# Interface mutations in a nanobody directed at a *Planktothrix serta* sigma-70 region 4 family protein

The nanobody covered a mostly helical surface where aromatic and aliphatic side chains lay among charged, mainly acidic residues. The target was a sigma-70 region 4 family protein from *Planktothrix serta*, and the sequence used may represent a single domain.

Target sequence: MWDEVESLLQPGQLAGNYRVKEPLIKASLYKNLGWAYFELDQNERAKQYLLCSIEESNDRAAPYCLLAQIQEEEGDNLGAKAAWQNCLNYDSKQSRTYKEPWVWPELEIWRVMAYAYLNRSSN

Starting nanobody: QVQLVESGGGLVQSGDSLRLSCTASGRIYLFINAGWYRQAPGKRRELVADINIFGDTNYADSVKGRFTISRDNTKDTVYLQMNSLKPEDTAVYYCNAEHYTKPRDYWGKGTQVTVSS

This is the structural model for those sequences.
Amino acid sequence: MWDEVESLLQPGQLAGNYRVKEPLIKASLYKNLGWAYFELDQNERAKQYLLCSIEESNDRAAPYCLLAQIQEEEGDNLGAKAAWQNCLNYDSKQSRTYKEPWVWPELEIWRVMAYAYLNRSSN
Amino acid sequence: QVQLVESGGGLVQSGDSLRLSCTASGRIYLFINAGWYRQAPGKRRELVADINIFGDTNYADSVKGRFTISRDNTKDTVYLQMNSLKPEDTAVYYCNAEHYTKPRDYWGKGTQVTVSS
């Protein structure tokens, strides 16, 4: 499955001749690849794809929300804070556009996580 | 690796109260679901209570009305308030947490609760 998604994003010639060129579609596919590698604890590969997603479209919440979690795990607290803030900044745009079958449960989860991180006590 | 550290266990009299805490350590995520299990000697580990990230709770019938679970997402800590303790509540209490998207559970090392009559 992920190999098939990766091949759709690669340049050059492939059997079937199916290449994704649309930036918003590429951003979504990169985000999905980043999320899958995050689930597998392959954080370096996950981060690379999430950054690719942001490069294609920088106004989507999900890649930032996932990036923030990786950056926390790496101890990059400055990066994590910025990524969580972007996660929250773009969340309202998505929720205003899609109300029922398109509302992600993960956006609700990520909002809770972002507030918990940004509001935590100093240690 | 996420580690869960329980605290607040001890020896108490029947009718007393205890409050257990479970704090995640390291560089830690909030978990979608977290809770408490207990295991008495020679018995199977059983669910006591759990709470999800939205605050929804679930309790075993044997503790309902006496125990209250809560969580503080800003401190990555889950609490179990145990009131009206009975000798039957004597067990090792384990904290458990589930990641919202990774396919694994995390467990604490447990804390002993002993209720004498």

All structures and binding outcomes described here were computational predictions, not measurements. Residues are numbered sequentially along each chain, without an antibody numbering scheme. Each mutant was made from and compared with the running best, initially the starting nanobody.

## 1. Y100V

Binder Tyr100, in CDR3, hydrogen-bonded to target Gln69 and Trp110 and lay against Glu106, Ile109 and Met113. Valine was predicted to weaken binding. No reliable pose emerged, but a short, branched side chain probably could not fill the space occupied by the ring.

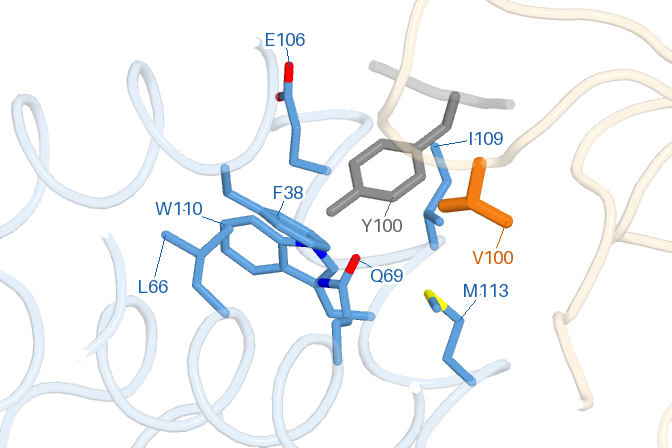
Y100V, with the old side chain gray, the new one orange and target residues, including Gln69, Ile109 and Trp110, blue. These views use one predicted model apiece and draw its polar contacts as dashes; some don't hold up in repeat predictions, and the text doesn't count them.

## 2. Y29E

In CDR1, binder Tyr29 hydrogen-bonded to target Glu73 and the Gln69 backbone. The glutamate mutant performed about equally in silico and was not kept. The pose shifted, with Glu29 touching target Ala116 and forming a salt bridge with Arg120, while binder Arg27 reached the target Met113 backbone. The new contacts may simply have offset those lost.

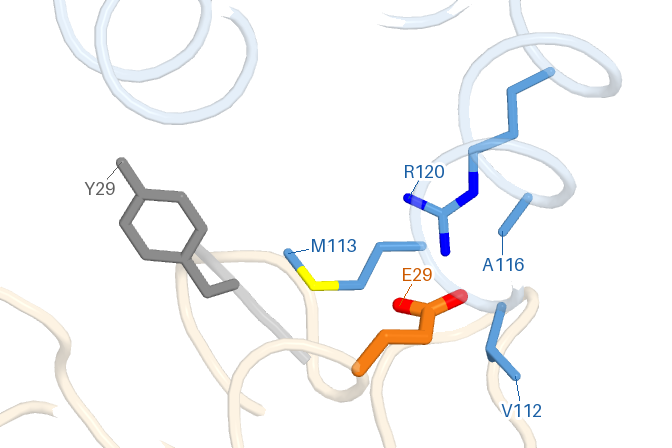
Y29E near target Ala116 and Arg120, with the old binder laid onto the new pose.

## 3. Y100E and P103L

These mutations replaced binder Tyr100, seated against target Ile109, Trp110 and Met113, and binder Pro103, which grazed target Glu39. The pair was strongly disfavored by the calculation, and its placement was uncertain. A carboxylate would plausibly be costly on this hydrophobic patch, although neither mutation was tested alone.

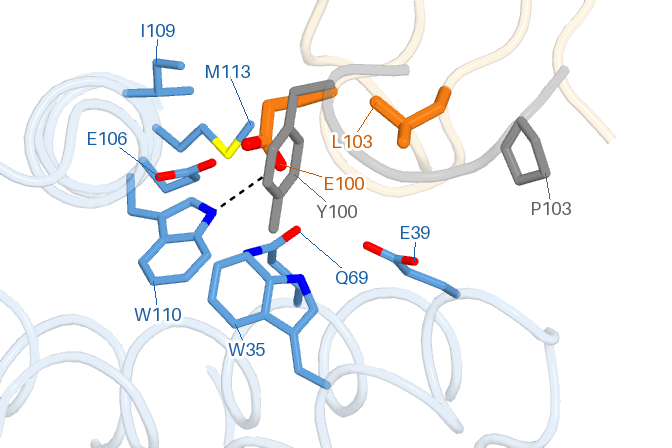
Y100E and P103L, with target Glu39, Glu106 and Trp110.

## 4. K102A

Binder Lys102, in CDR3, rested against target Phe38 and Glu39 and formed a salt bridge with Asp41. Alanine was predicted to destabilize the complex severely. There was no dependable pose to inspect, but removing a long, positive side chain from this acidic edge was a likely cause.

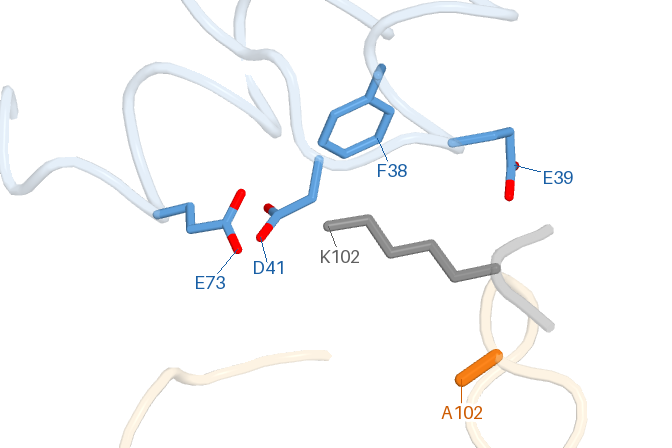
K102A beside target Phe38, Glu39, Asp41 and Glu73.

## 5. F54I

The binder's CDR2 residue Phe54 contacted target Glu108 and Ile109. The isoleucine mutant was predicted to bind worse and could not be placed with confidence. Because both side chains are hydrophobic, the ring's shape or reach may have mattered.

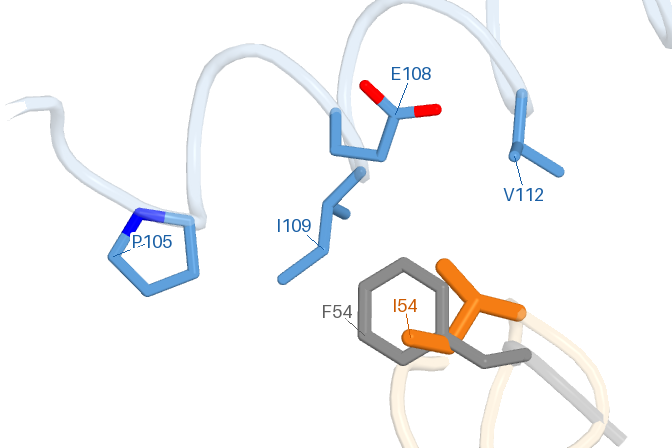
F54I near target Glu108, Ile109 and Val112.

## 6. E98R

Binder Glu98, in CDR3, had no consistent contact with the target. The arginine mutant outperformed the starting nanobody in silico and became the running best. Arg98 also lacked a steady partner, although binder Arg27 now touched the like-charged target Arg120. These contacts did not explain the gain; a more positive loop may have better suited the acidic surface.

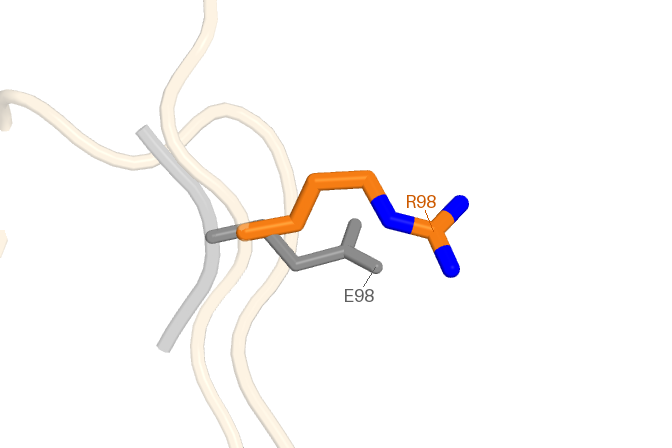
E98R, with no target residue close enough to be drawn.

## 7. Y100F

This mutation removed the hydroxyl from binder Tyr100, which still hydrogen-bonded to target Gln69 and Trp110. Predicted binding was essentially unchanged, and the running best stood. Phe100 lost those bonds but stayed against target Glu106, Ile109, Trp110 and Met113, while the binder's Thr101 backbone gained a hydrogen bond to target Trp35. Together with Y100V, this suggested that the ring mattered more than the hydroxyl.

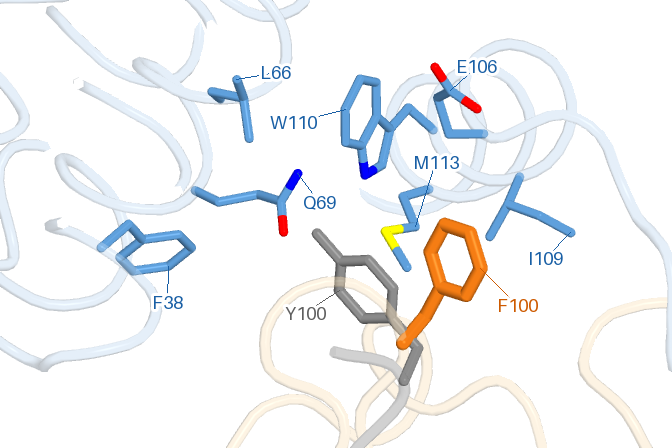
Y100F among target Gln69, Ile109, Trp110 and Met113.

## 8. Y29E

With Arg98 present, binder Tyr29 hydrogen-bonded to target Glu72 and touched Met113 and Ala116. Glutamate was neither favored nor disfavored by the calculation and was set aside. The salt bridge to target Arg120 reappeared, as did the bond from binder Arg27 to the target Met113 backbone. Losing tyrosine contacts and a bond from the binder's Thr74 backbone to target Arg120 may have cancelled the benefit.

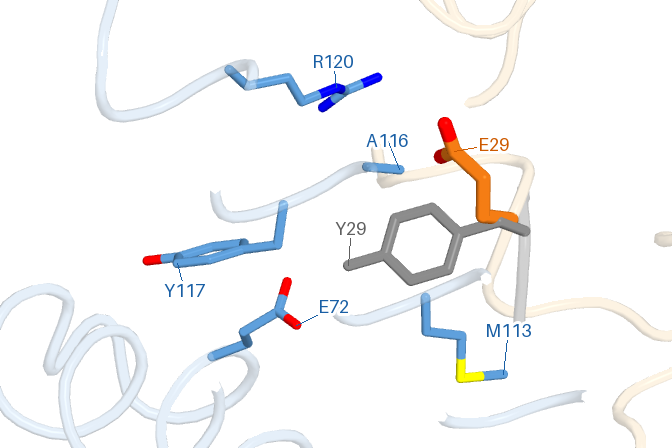
Y29E with target Glu72, Met113, Ala116 and Arg120.

## 9. Y29E and Y100F

Binder Tyr29, bonded to target Glu72, and binder Tyr100, bonded to target Gln69 and Trp110, were replaced together. This mutant was predicted to bind far better, and both mutations joined E98R in the running best. Binder Glu29 paired with target Arg120, and Phe100 retained the hydrophobic patch. Binder Arg27 gained contacts with target Glu72 and the Met113 backbone, while the binder's Thr101 backbone bonded to target Trp35. Each mutation alone had been neutral on this background, so the gain required both, perhaps because CDR1 and CDR3 could then settle together.

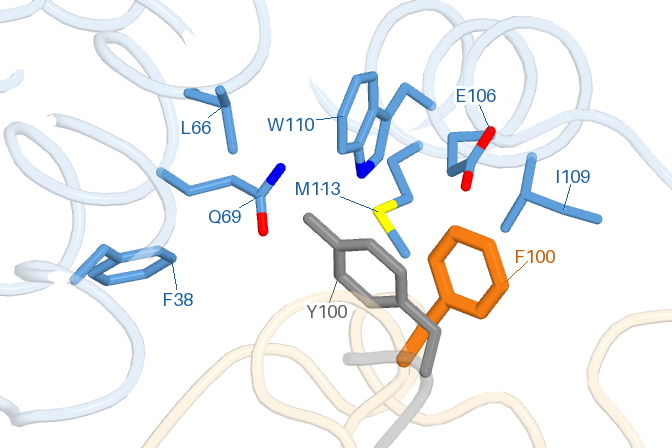
Y100F in the double mutant, with target Glu106, Ile109, Trp110 and Met113.

## 10. T101M

Binder Thr101 now nestled against target Trp35 and Phe38 and hydrogen-bonded to Gln69 and Trp110, the former partners of Tyr100. Methionine was predicted to weaken binding greatly. It touched target Trp35, Phe38, Glu39 and Trp110, but the position's hydrogen bonds disappeared, including the backbone bond to Trp35. The site appeared to suit a small, polar side chain.

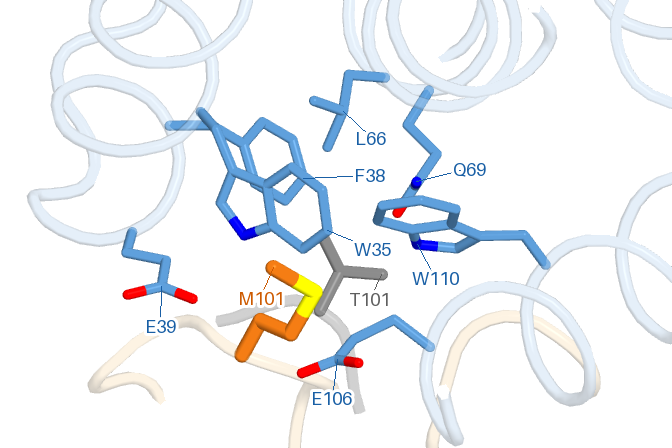
T101M among target Trp35, Phe38, Gln69 and Trp110.

## 11. P103S

Binder Pro103 lay against target Glu39. Serine was favored by the calculation and was carried forward. It made no lasting target contact, while binder Gln1 gained a hydrogen bond to target Asp41 and binder Lys102 lost contact with target Glu39. Releasing proline's backbone constraint may have helped CDR3, although the contacts offered no clear explanation.

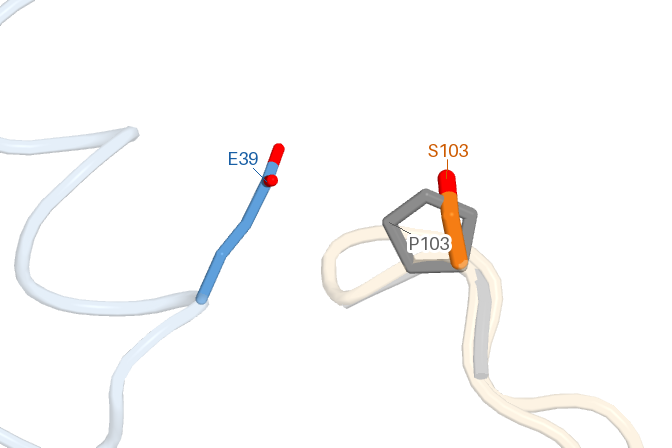
P103S beside target Glu39.

## 12. L30I and T101Y

Binder Leu30 touched target Met113, and binder Thr101 hydrogen-bonded to target Trp35, Gln69 and Trp110. With isoleucine and tyrosine in their places, the mutant underperformed by a wide margin in silico and yielded no trustworthy pose. Crowding by tyrosine would agree with T101M, but L30I could also have contributed.

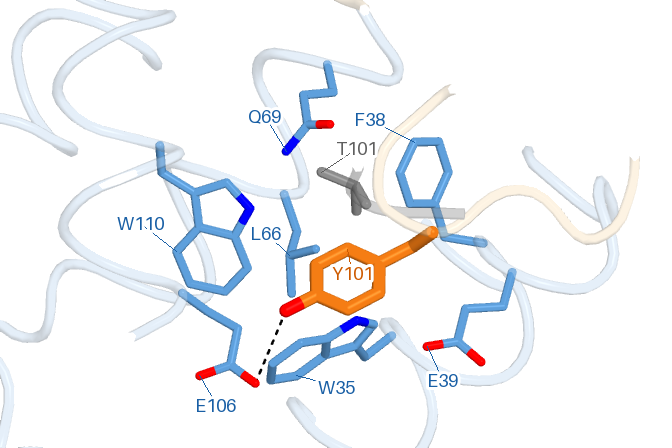
T101Y with target Trp35, Phe38, Gln69 and Trp110.

## 13. F54Y

Binder Phe54 at this stage leaned on target Ile109. The tyrosine mutant was predicted to bind about as well and was not adopted. Its ring only brushed Ile109. Tolerance of tyrosine, unlike isoleucine earlier, suggested a preference for an aromatic side chain.

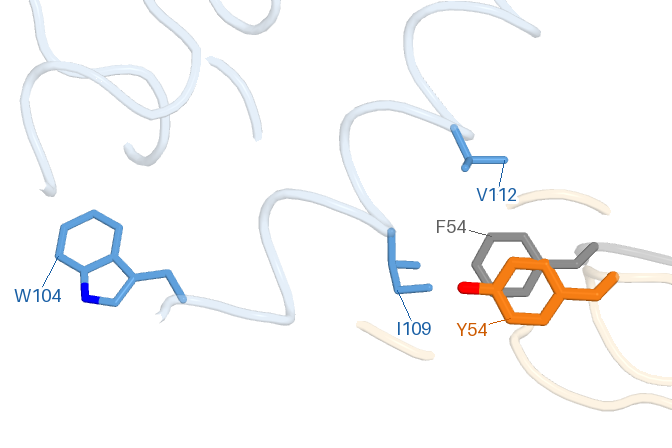
F54Y near target Trp104, Ile109 and Val112.

## 14. K102R

Binder Lys102 contacted target Phe38 and formed salt bridges with Asp41 and Glu73. Arginine left the predicted stability of the complex about the same, so lysine stayed. Arg102 preserved those contacts and added hydrogen bonds to target Asn43 and the Phe38 backbone, while binder Gln1 lost its bond to target Asp41. Charge and reach, which alanine lacked, seemed sufficient here.

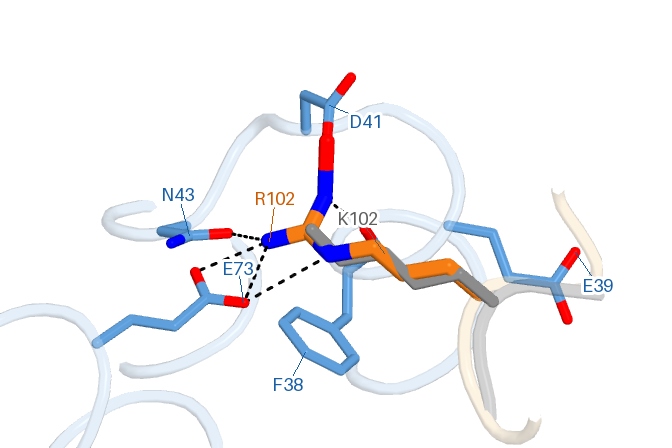
K102R with target Phe38, Asp41, Asn43 and Glu73.

## 15. E29K

Binder Glu29 touched target Ala116 and paired with Arg120. Reversing its charge was predicted to destabilize the complex markedly. Lys29 formed a salt bridge with target Glu72 but sat near the positive Arg120, and binder Arg27 lost its contacts with target Met113 and Tyr117. Repulsion and disruption of CDR1 probably outweighed the new bridge.

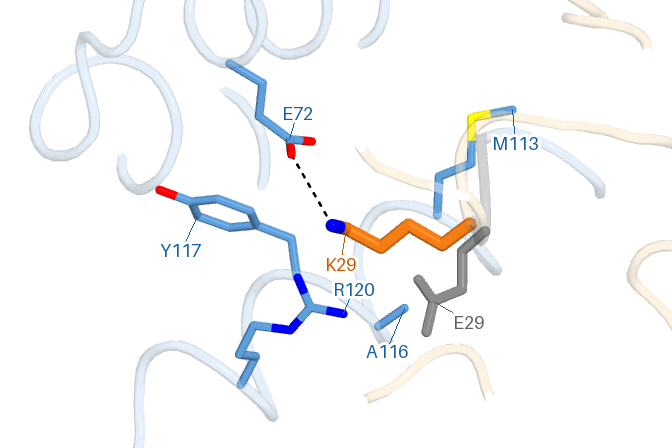
E29K near target Glu72, Ala116 and Arg120.

## 16. R27Q

Binder Arg27 formed a salt bridge with target Glu72, hydrogen-bonded to the Met113 backbone and lay along Tyr117 and Arg120. The calculation strongly disfavored glutamine. Gln27 touched only target Glu72, which now also lay close to the like-charged binder Glu29. Arginine may therefore have both anchored CDR1 and offset the neighboring negative charges.

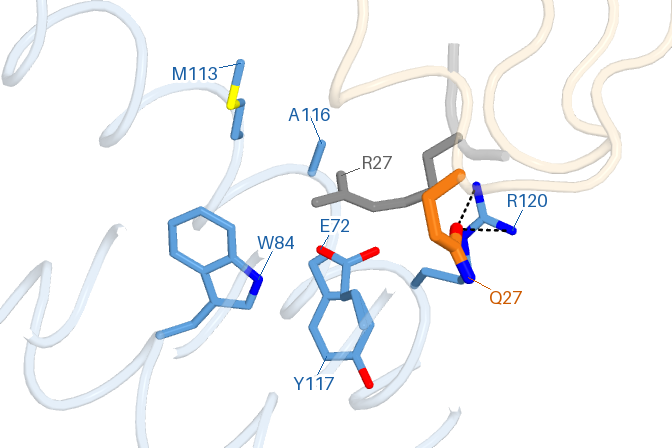
R27Q with target Glu72, Met113, Tyr117 and Arg120.

## 17. R27W and T101Y

Aromatic residues replaced binder Arg27, paired with target Glu72, and binder Thr101, bonded to target Trp35, Gln69 and Trp110. The mutant was predicted to bind far worse, and its pose was unresolved. Lost polar contacts and added bulk were plausible causes, but the mutations' effects could not be separated.

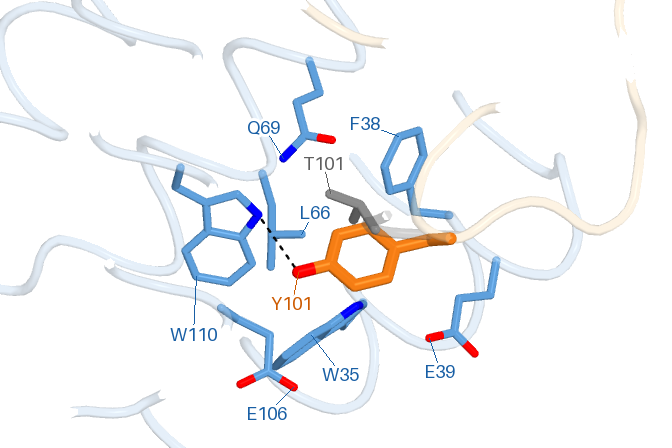
T101Y beside target Trp35, Leu66, Gln69 and Trp110.

## 18. F100L

Binder Phe100 sat against target Glu106, Ile109, Trp110 and Met113. The leucine mutant underperformed in silico and was discarded. Leu100 still touched Glu106 and Ile109 but no longer reached Trp110 or Met113, suggesting that an aromatic ring was needed to span the patch.

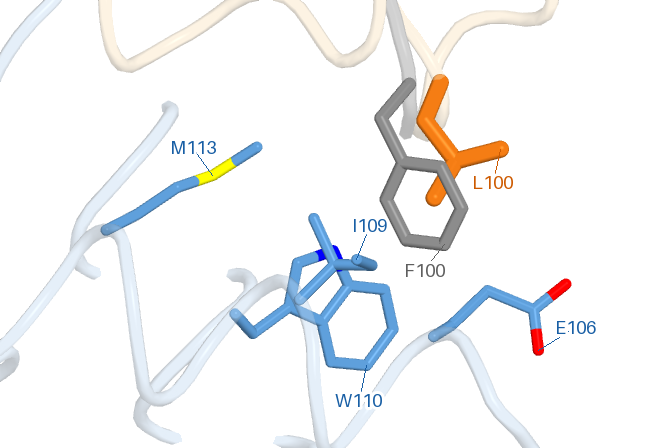
F100L with target Glu106, Ile109, Trp110 and Met113.

## Final design and target preferences

The overall best was mutant 11, which carried Y29E, E98R, Y100F and P103S and was predicted to bind far better than the starting nanobody.

Final nanobody: QVQLVESGGGLVQSGDSLRLSCTASGRIELFINAGWYRQAPGKRRELVADINIFGDTNYADSVKGRFTISRDNTKDTVYLQMNSLKPEDTAVYYCNARHFTKSRDYWGKGTQVTVSS

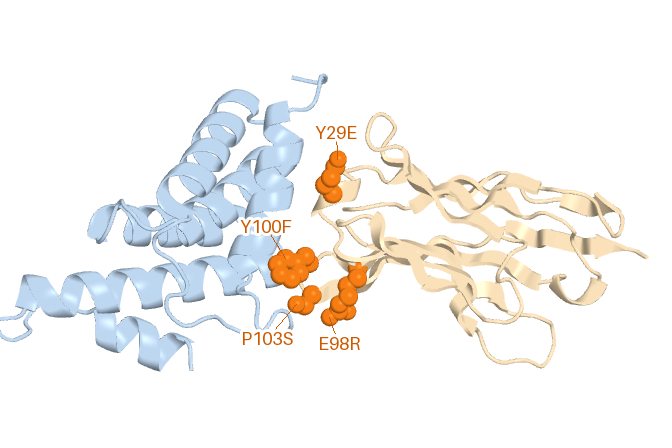
The final complex, with the target pale blue, the binder pale orange and side chains that differ from the start as orange spheres.

The predictions favored an interface carried by CDR3 and CDR1. In CDR3, they preferred an aromatic ring at binder position 100 against target Ile109, Trp110 and Met113, a small hydrogen-bonding threonine at 101 beside target Gln69 and Trp110, and lysine or arginine at 102 facing target Asp41 and Glu73. In CDR1, they favored Arg27 opposite target Glu72 and Glu29 opposite target Arg120, with Glu29 helping only in combination with binder Phe100. An aromatic residue suited binder position 54, and Arg98 and Ser103 improved predicted binding without steady target contacts of their own.

The binder changes to avoid, according to the calculation, were smaller aliphatic residues at 100, isoleucine at 54, methionine and probably other bulky residues at 101, alanine at 102, glutamine at 27 and a positive charge at 29.